Antibody replacements at the surface of a RelE/StbE toxin

The surface covered by this antibody Fv comprised an exposed loop, the strands beside it and the edge of a helix. It belonged to a bacterial mRNA interferase toxin of the RelE/StbE family, part of a type II toxin-antitoxin system. All complexes here were modelled, and the binding outcomes were predicted from them rather than measured.

Target sequence: MVETPRFRRMFRKHVRRDPALRVRIEQTLHLMSEDAFAPSLATHKLSGDLFGLLACSCGYDCRIISTIEVDDVAQQEVVLLLSIGTHEEVY

Starting antibody: VH: QVQLVQSGAEVKKPGASVKVSCKASGYDLTKSGMHWVRQAPGQGLEWMGYIISSLELAKYNEKFKGKATMTSDTSASTAYMELSSLRSDDTAVYYCARLHGDTSSFGYWGQGTTVTVSS VL: DIVMTQSPSTLSASVGDRVTITCKASQSISKHLAWYQQKPGKAPKLLISDASSLLSGVPSRFSGSGSGTEFTLTISSLQPDDFATYFCQQQYKLPLTFGQGTKLEIK

Co-folded model of the target and the binder:
């Protein structure tokens, strides 16, 4: 998995507002690194303005936006973390 | 109403570059993506990619990686697409386009920018 | 990449005719298909989204049907204004792909 600068900024912002979420988000990221489509993640394709991207759950009102990119050098797929926040913040 | 207005026609020599602009009005460019579609003379439509400014993401059709670079200036409500190392087979009309409502269909199109590459 | 194949490539018909254009996908795209009309020198115009949903302002003589791999666009009574090229497009997965087009010529 690769984190974008935006993902890191939004993660810090979200955790600063609600520090209790840090552990849950970190557990979610660990699970994503093992299987991005694990059932508890509820990973799904987005439609509309975010078409072609993925969303998964990091808690009750917590969403992680991601996409799959090909690493040009290694020629392998990587999960790129784009954003994190509440349903209203990411949609 | 949503309106997409593109920059004017361009004539270029092989090896040059061109930057096409697409100014959006009636629509907040930071809230959704801008797509680019090309049409070579007498040919069909090819999706080139999109840029989503709020996610700092440009995603390209593999065919156009290295050829096209998509950027935006959200303060000017303008998306850009730059084509590099132009060849004669880059001659086409280039459209910016935007999805309609919550559908995945292109309901809003710019008027097109004709790019002609000739020696 | 999902290949979209239209047939016929060119269609000649008279005013008042019923015409049907088909679009086949190389794999299932569910209902994620759009139809566009394009007149010479103009940008494409969206007619139908999600295989069968007619956009506001599009004449009711246009209709779409299908799911999975086969889709049709039907014009129930052809009008002079319908002379154009028609494209299908899948919006099921990236890269987005279009059919090669069907040129409708009015006799």
């Amino acid at each position: 998995m690769v984190e974008t600068p935006r993902f890191r900024r939004m993660f810090r912002k979200h955790v600063r507002r609600d520090p209790a979420l840090r552990v849950r988000i970190e557990q979610t990221l660990h699970l994503m690194s093992e299987d991005a489509f694990a059932p508890s993640l509820a990973t799904h394709k987005l439609s509309g303005d975010l078409f072609g991207l993925l969303a998964c759950s990091c808690g009750y009102d917590c969403r992680i936006i991601s996409t799959i990119e090909v690493d040009d050098v290694a020629q392998q797929e990587v999960v790129l973390l784009l954003s994190i926040g509440t349903h209203e913040e990411v949609y | 109403q949503v309106q997409l207005v593109q920059s004017g026609a361009e004539v270029k020599k092989p090896g040059a570059s061109v930057k096409v602009s697409c100014k959006a009005s009636g629509y907040d460019l930071t809230k959704s993506g801008m797509h680019w579609v090309r049409q070579a003379p007498g040919q069909g439509l090819e999706w080139m990619g999109y840029i989503i400014s709020s996610l700092e993401l440009a995603k390209y059709n593999e065919k156009f990686k290295g050829k096209a670079t998509m950027t935006s200036d959200t303060s000017a409500s303008t998306a850009y697409m730059e084509l590099s190392s132009l060849r004669s087979d880059d001659t086409a009309v280039y459209y910016c386009a935007r999805l309609h409502g919550d559908t995945s269909s292109f309901g809003y199109w710019g008027q097109g920018t004709t790019v002609t590459v000739s020696s | 990449d999902i290949v979209m194949t239209q047939s016929p490539s060119t269609l000649s018909a008279s005013v008042g005719d019923r015409v049907t254009i088909t679009c086949k996908a190389s794999q299932s795209i569910s209902k994620h298909l759009a139809w566009y009309q394009q007149k010479p020198g103009k940008a494409p115009k969206l007619l139908i989204s999600d295989a069968s949903s007619l956009l506001s302002g599009v004449p009711s003589r246009f209709s779409g049907s299908g799911s999975g791999t086969e889709f049709t666009l039907t014009i129930s009574s052809l009008q002079p204004d319908d002379f154009a090229t028609y494209f299908c497009q899948q919006q099921y997965k990236l890269p987005l792909t279009f059919g090669q087009g069907t040129k409708l010529e009015i006799k």

Numbering ran sequentially along each chain. Antibody residues are marked heavy or light, and unmarked residues belong to the toxin. At the start, the toxin loop presented D49 to heavy S32, L50 to heavy I52, and F51 to heavy Y50, heavy S104, light L94 and light L96. Heavy L57 and heavy K59 reached the strands, while heavy S54 and heavy E56 met R6 and R9 in the helix. Each mutant was made from, and compared with, the best design so far, called the parent sequence.

The first mutant, heavy S32→H with light L96→T, was far superior by the score. Histidine kept the serine's hydrogen bond and packing with D49, while the smaller threonine gave up most of the leucine's contact with F51. D49 also gained a hydrogen bond from the heavy G33 backbone and contact with heavy L99. A better enclosed aspartate may have explained the gain, though neither replacement was tested alone. Both entered the parent sequence.

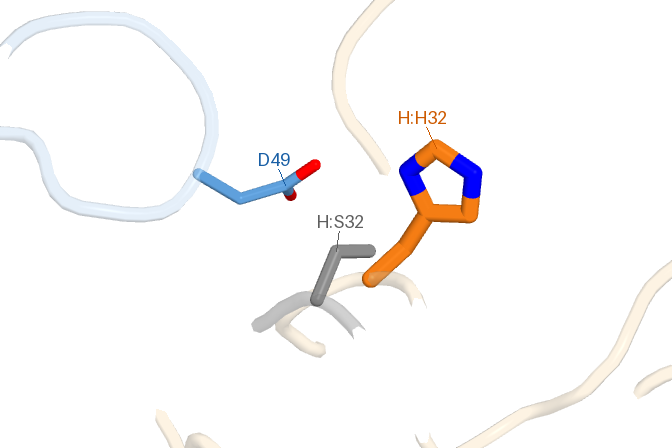
Heavy S32→H beside D49, with the old side chain gray, the new one orange and the toxin residue blue. In every panel, a dashed line is a polar contact in that particular model; the text goes by what most predictions agree on, which may be fewer bonds.

Heavy G33→R made the modelled interaction much weaker. This glycine in CDR-H1, the first heavy-chain binding loop, had hydrogen-bonded to D49 through its backbone. With arginine, the complex could not be modelled reliably. A positive charge might seem suited to an aspartate, but there was probably no room for so long a side chain.

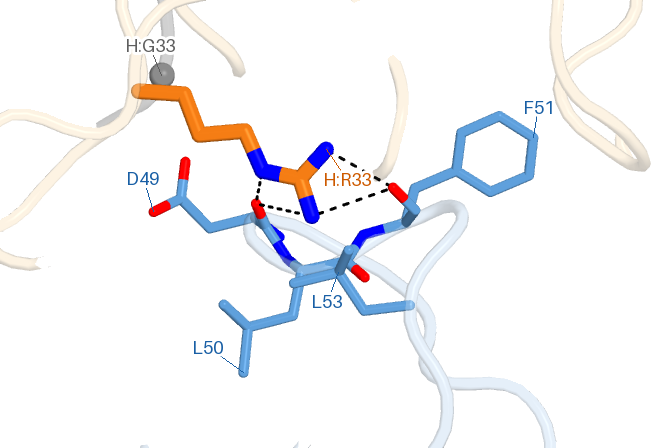
Heavy G33→R with toxin residues D49, L50, F51 and L53.

The combination of heavy H32→Y, heavy T103→S and light Q91→N was inferior by the score. Tyrosine lost the histidine's hydrogen bond and only grazed D49, which also lost its packing with heavy L99. Heavy position 103 stayed at the fringe of G48. Light N91 and heavy S104 settled against F51, apparently without making up for the looser hold on D49.

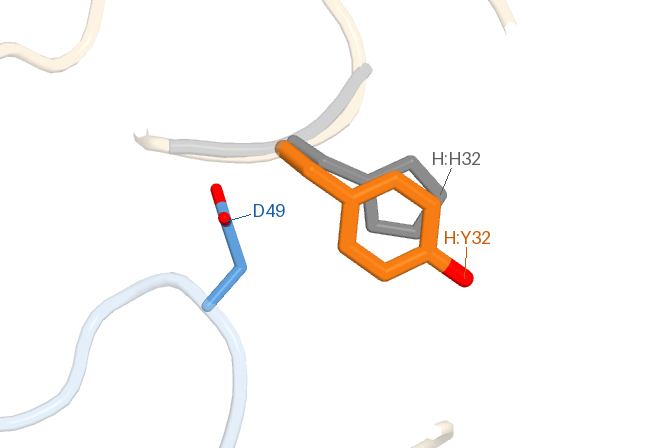
Heavy H32→Y next to the toxin's D49.

Heavy S54→Y, light Y92→N and light K93→E together left the score about level. Heavy position 54 bonded to R6 through its backbone, which tyrosine could do just as serine had. Both light positions remained marginal to F51, as light 92 did to K45. Heavy L99 lost its packing with D49 at no evident net cost. The parent sequence was kept.

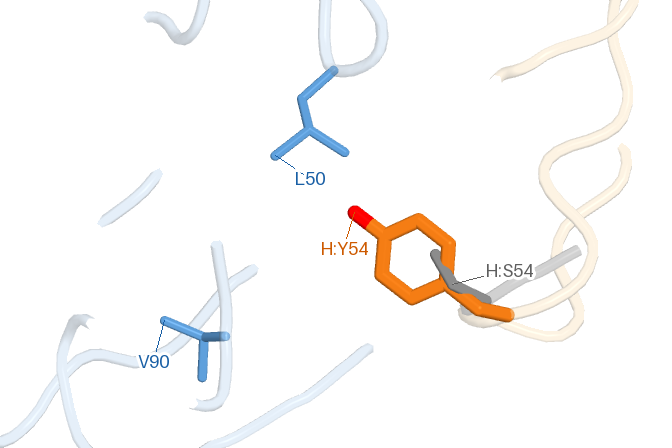
Heavy S54→Y with L50 and V90 of the toxin.

With heavy E56→Y and heavy S104→L, the modelled interaction got weaker. The glutamate's salt bridge to R9 disappeared, and tyrosine found no lasting partner. Heavy K59 also lost its bond to the I68 backbone, and heavy K65 its salt bridge to E69. These polar losses seemed to outweigh leucine's new packing against F51, a backbone bond between heavy D102 and G48, and relief of the like-charge approach of heavy E62 to D72.

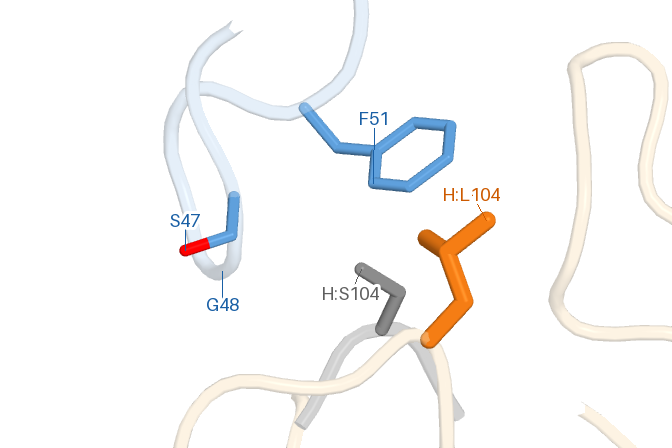
Heavy S104→L near toxin residues S47, G48 and F51.

Light Q91→N alone made no appreciable difference to the score and was not retained. Asparagine again lay against F51, which glutamine had only brushed, and heavy S104 joined it. This suggested that the earlier triple mutant containing it had suffered from its heavy-chain replacements, most plausibly the loss of heavy H32.

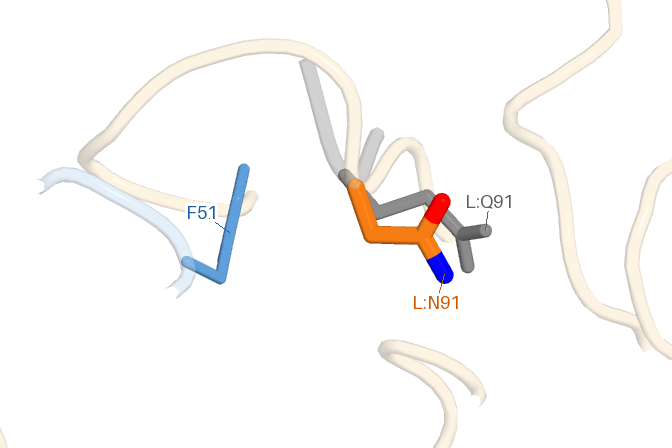
Light Q91→N beside the toxin's F51.

A mutant carrying heavy G33→Y, heavy K59→L and heavy L99→K was far inferior by the score. It gave no dependable complex, so only the old contacts offered clues. Leucine could not reproduce the lysine's hydrogen bonds to T67 and the I68 backbone or its salt bridge to E69. Heavy L99 had rested against G48 and D49, and heavy position 33 again received a bulky group close to D49. Any of these could have contributed.

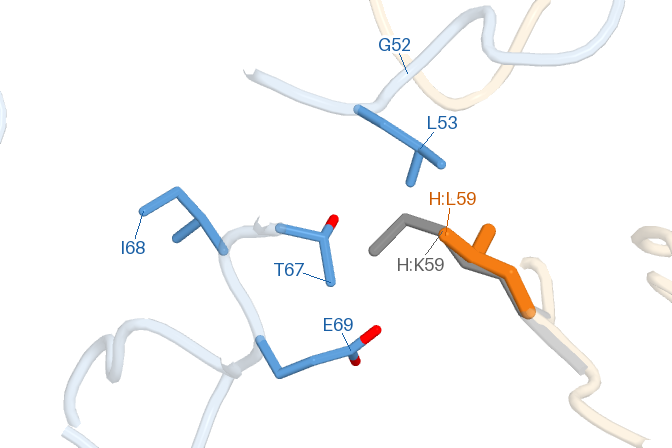
Heavy K59→L, laid onto the parent's pose, with toxin residues G52, L53, T67, I68 and E69.

Heavy G33→S, light Q91→G and light K93→Q strengthened the modelled interaction. Serine preserved the backbone bond to D49 and added a side-chain hydrogen bond and packing, as a small hydroxyl group can beside a carboxylate. Both light positions stayed peripheral to F51. Heavy D102 gained a bond to S47 and heavy S104 met F51, while heavy L99 eased off D49. The serine was the likeliest cause, though it was not isolated. All three replacements passed into the parent sequence.

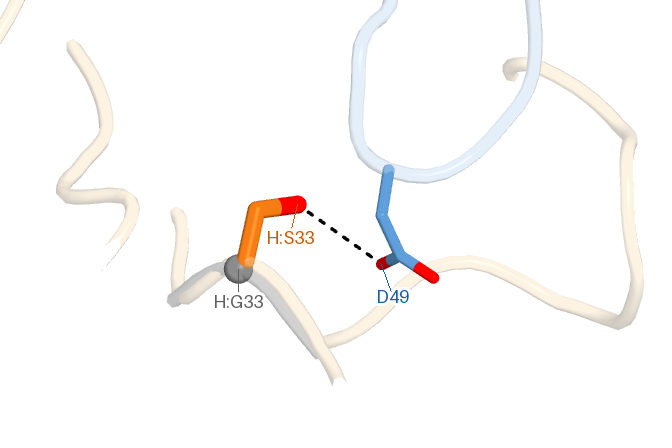
Heavy G33→S next to D49 of the toxin.

Combining heavy I52→T, heavy T103→V and light T96→V gave a much weaker modelled interaction. The shorter, more polar heavy T52 hardly reached L50, against which isoleucine had nestled. Heavy V103 lost a faint contact with G48, and the bond from heavy D102 to S47 went too. New packing of light V96 with F51 and heavy L55 with L50 did not compensate, perhaps because L50 needed hydrophobic cover from heavy position 52 itself.

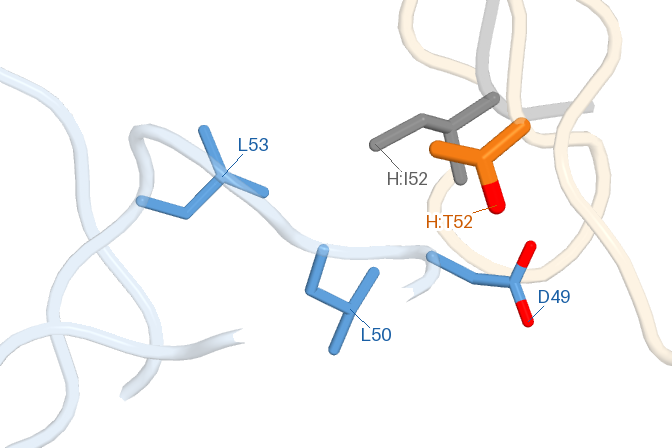
Heavy I52→T among toxin residues D49, L50 and L53.

The single replacement heavy Y50→K was inferior by the score. This CDR-H2 tyrosine had both lain against F51 and hydrogen-bonded to its backbone. Lysine bonded to the backbones of D49 and F51 but lost the packing, and heavy D102 let go of S47. Hydrogen bonds apparently could not stand in for the broad face of the ring.

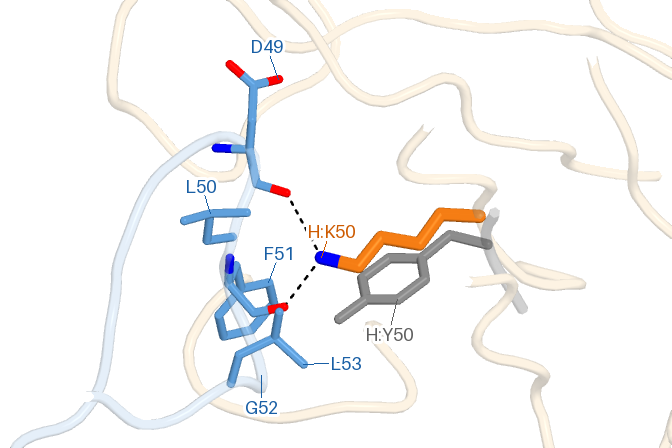
Heavy Y50→K with the toxin loop from D49 to L53.

The modelled interaction weakened with heavy Y50→I, light G91→I and light Y92→W. Heavy I50 only skimmed D49 and F51, and light I91 remained as marginal to F51 as glycine had been. Heavy S104 lost its packing with F51, and heavy D102 its bond to S47. There were gains, including a backbone bond from light W92 to K45 and contact between heavy I52 and L53, but uncovering F51 probably cost more.

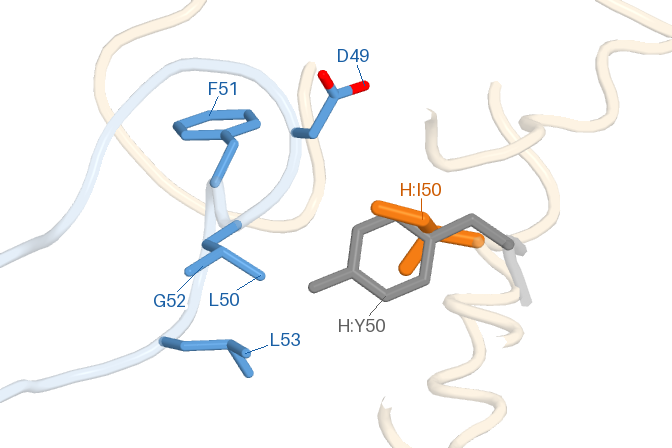
Heavy Y50→I beside toxin residues D49 through L53.

Heavy I52→M paired with heavy S104→I proved inferior by the score. Methionine still met L50, and isoleucine still met F51. Heavy K59 gained packing with G52 and heavy L99 with D49, while the bond from heavy D102 to S47 was lost. The contacts did not clearly explain this result.

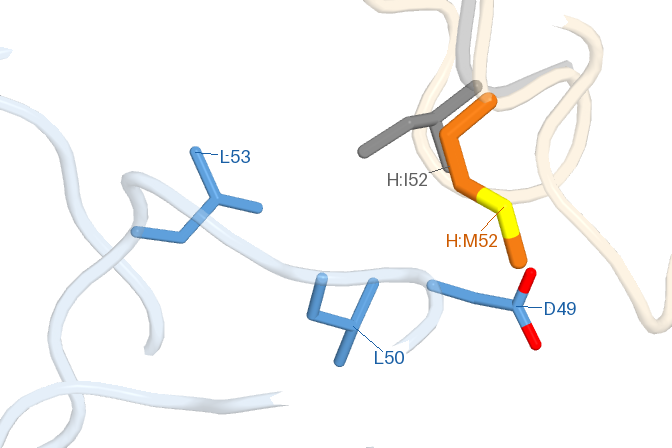
Heavy I52→M with D49, L50 and L53 of the toxin.

With heavy L57→F, the modelled interaction got stronger. Leucine in this CDR-H2 position had touched L53 and L82, whereas phenylalanine lay across T67, L80 and L82 on the strands. The larger, flat side chain probably covered this mostly hydrophobic patch more fully. As the only replacement, it accounted for the gain, and it joined the parent sequence.

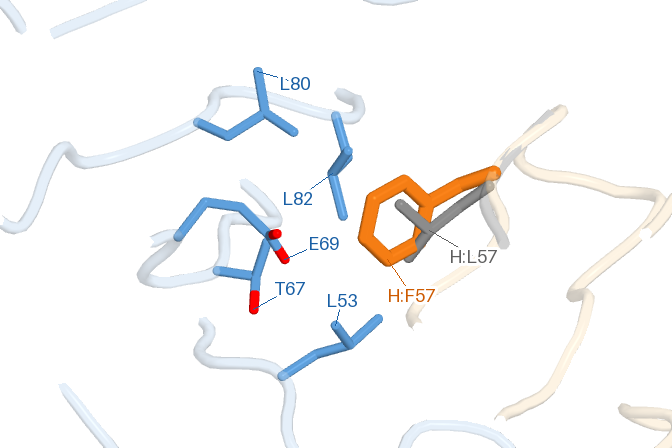
Heavy L57→F with toxin residues L53, T67, E69, L80 and L82.

Heavy S33→F with heavy Y50→W was far inferior by the score. The antibody could not be placed on the toxin with any certainty. The replacements removed the hydroxyl groups facing D49 and the F51 backbone, and added bulk at both sites. Crowding was a reasonable inference, consistent with the other large residues tried at heavy position 33, although the tryptophan's share was unknown.

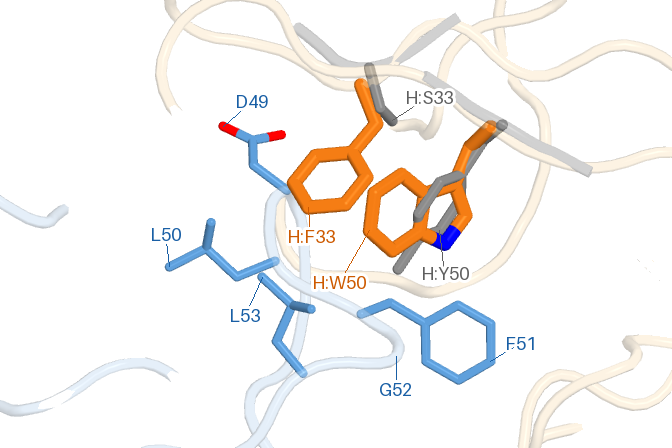
Heavy S33→F and heavy Y50→W along the toxin loop from D49 to L53.

Heavy F57→R greatly weakened the modelled interaction. Where the ring had covered T67, L80 and L82, arginine made only glancing contact with T4, L80 and L82. Heavy Y50 lost its packing with F51, heavy I52 its packing with L50, and heavy E56 its salt bridge to R9, despite new contacts from heavy L55 and light T96. A charge facing the leucines seemed to have unsettled much of CDR-H2.

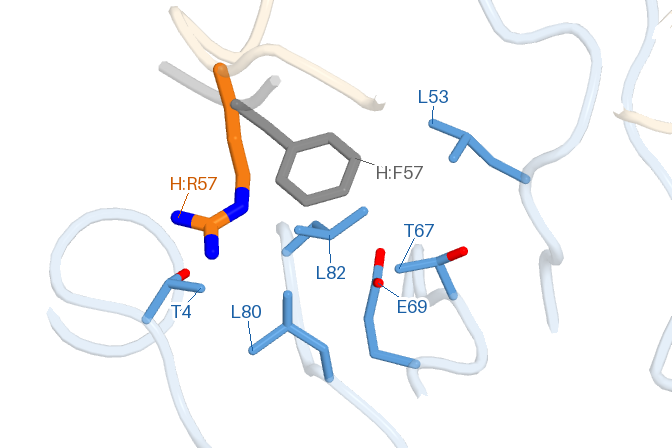
Heavy F57→R with toxin residues T4, L53, T67, E69, L80 and L82.

In CDR-H3, heavy L99→T plus heavy S104→R came out inferior by the score. Threonine traded the leucine's packing with G48 for a hydrogen bond to D49, and arginine lay against F51 as serine had. D49 may already have had enough polar partners, or the arginine may have been costly to accommodate. This mutant could not separate those possibilities.

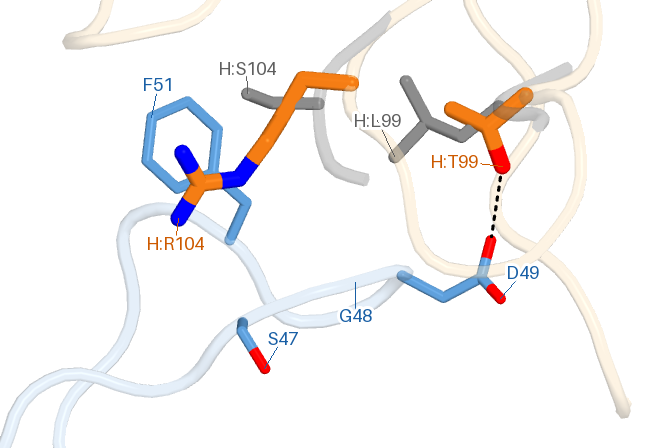
Heavy S104→R and heavy L99→T with toxin residues S47, G48, D49 and F51.

Heavy D102→E left the modelled interaction essentially unchanged and was not adopted. In this comparison aspartate only brushed S47 and G48, and glutamate only G48. Lengthening a side chain at the rim while keeping its charge appeared to matter little.

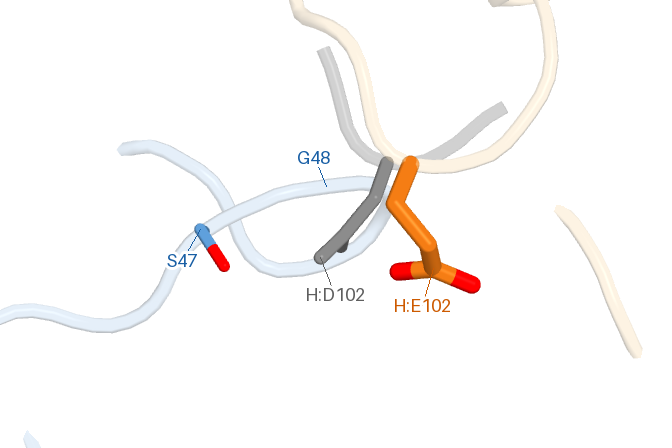
Heavy D102→E near the toxin's S47 and G48.

The best design overall carried heavy S32→H, G33→S and L57→F together with light Q91→G, K93→Q and L96→T. It was far superior to the starting antibody by the score, and its interface was predicted with confidence.

Final antibody: VH: QVQLVQSGAEVKKPGASVKVSCKASGYDLTKHSMHWVRQAPGQGLEWMGYIISSLEFAKYNEKFKGKATMTSDTSASTAYMELSSLRSDDTAVYYCARLHGDTSSFGYWGQGTTVTVSS VL: DIVMTQSPSTLSASVGDRVTITCKASQSISKHLAWYQQKPGKAPKLLISDASSLLSGVPSRFSGSGSGTEFTLTISSLQPDDFATYFCQQGYQLPTTFGQGTKLEIK

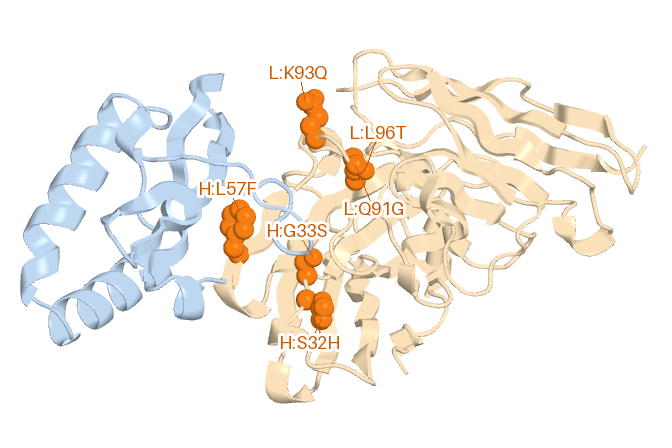
The whole final complex, with the toxin pale blue, the antibody pale orange and side chains that differ from the start as orange spheres.

The predictions favored a binder that surrounded D49 with well-fitted hydrogen-bonding groups, here heavy H32 and the small heavy S33, and gave the neighboring hydrophobic residues matching cover. That meant a tyrosine ring at heavy 50 for F51, isoleucine at heavy 52 for L50, and phenylalanine at heavy 57 for T67, L80 and L82. Heavy L99 against G48, and heavy S104 and the unvaried light L94 against F51, completed the hold on the loop. Around this core, the favored designs kept complementary charges, with acidic heavy E56 facing R9 and basic heavy K59 and K65 facing E69, although none of these was tested alone.

The predictions disfavored bulk at heavy 33, a positive charge at heavy 57 and loss of the ring at heavy 50. Mutants that replaced heavy I52 or enlarged heavy S104 also fared worse, always alongside other changes. Heavy 54, heavy 102 and light 91 to 93 tolerated some variation, and extra contacts did not make up for a poorer modelled fit around D49, L50 and F51.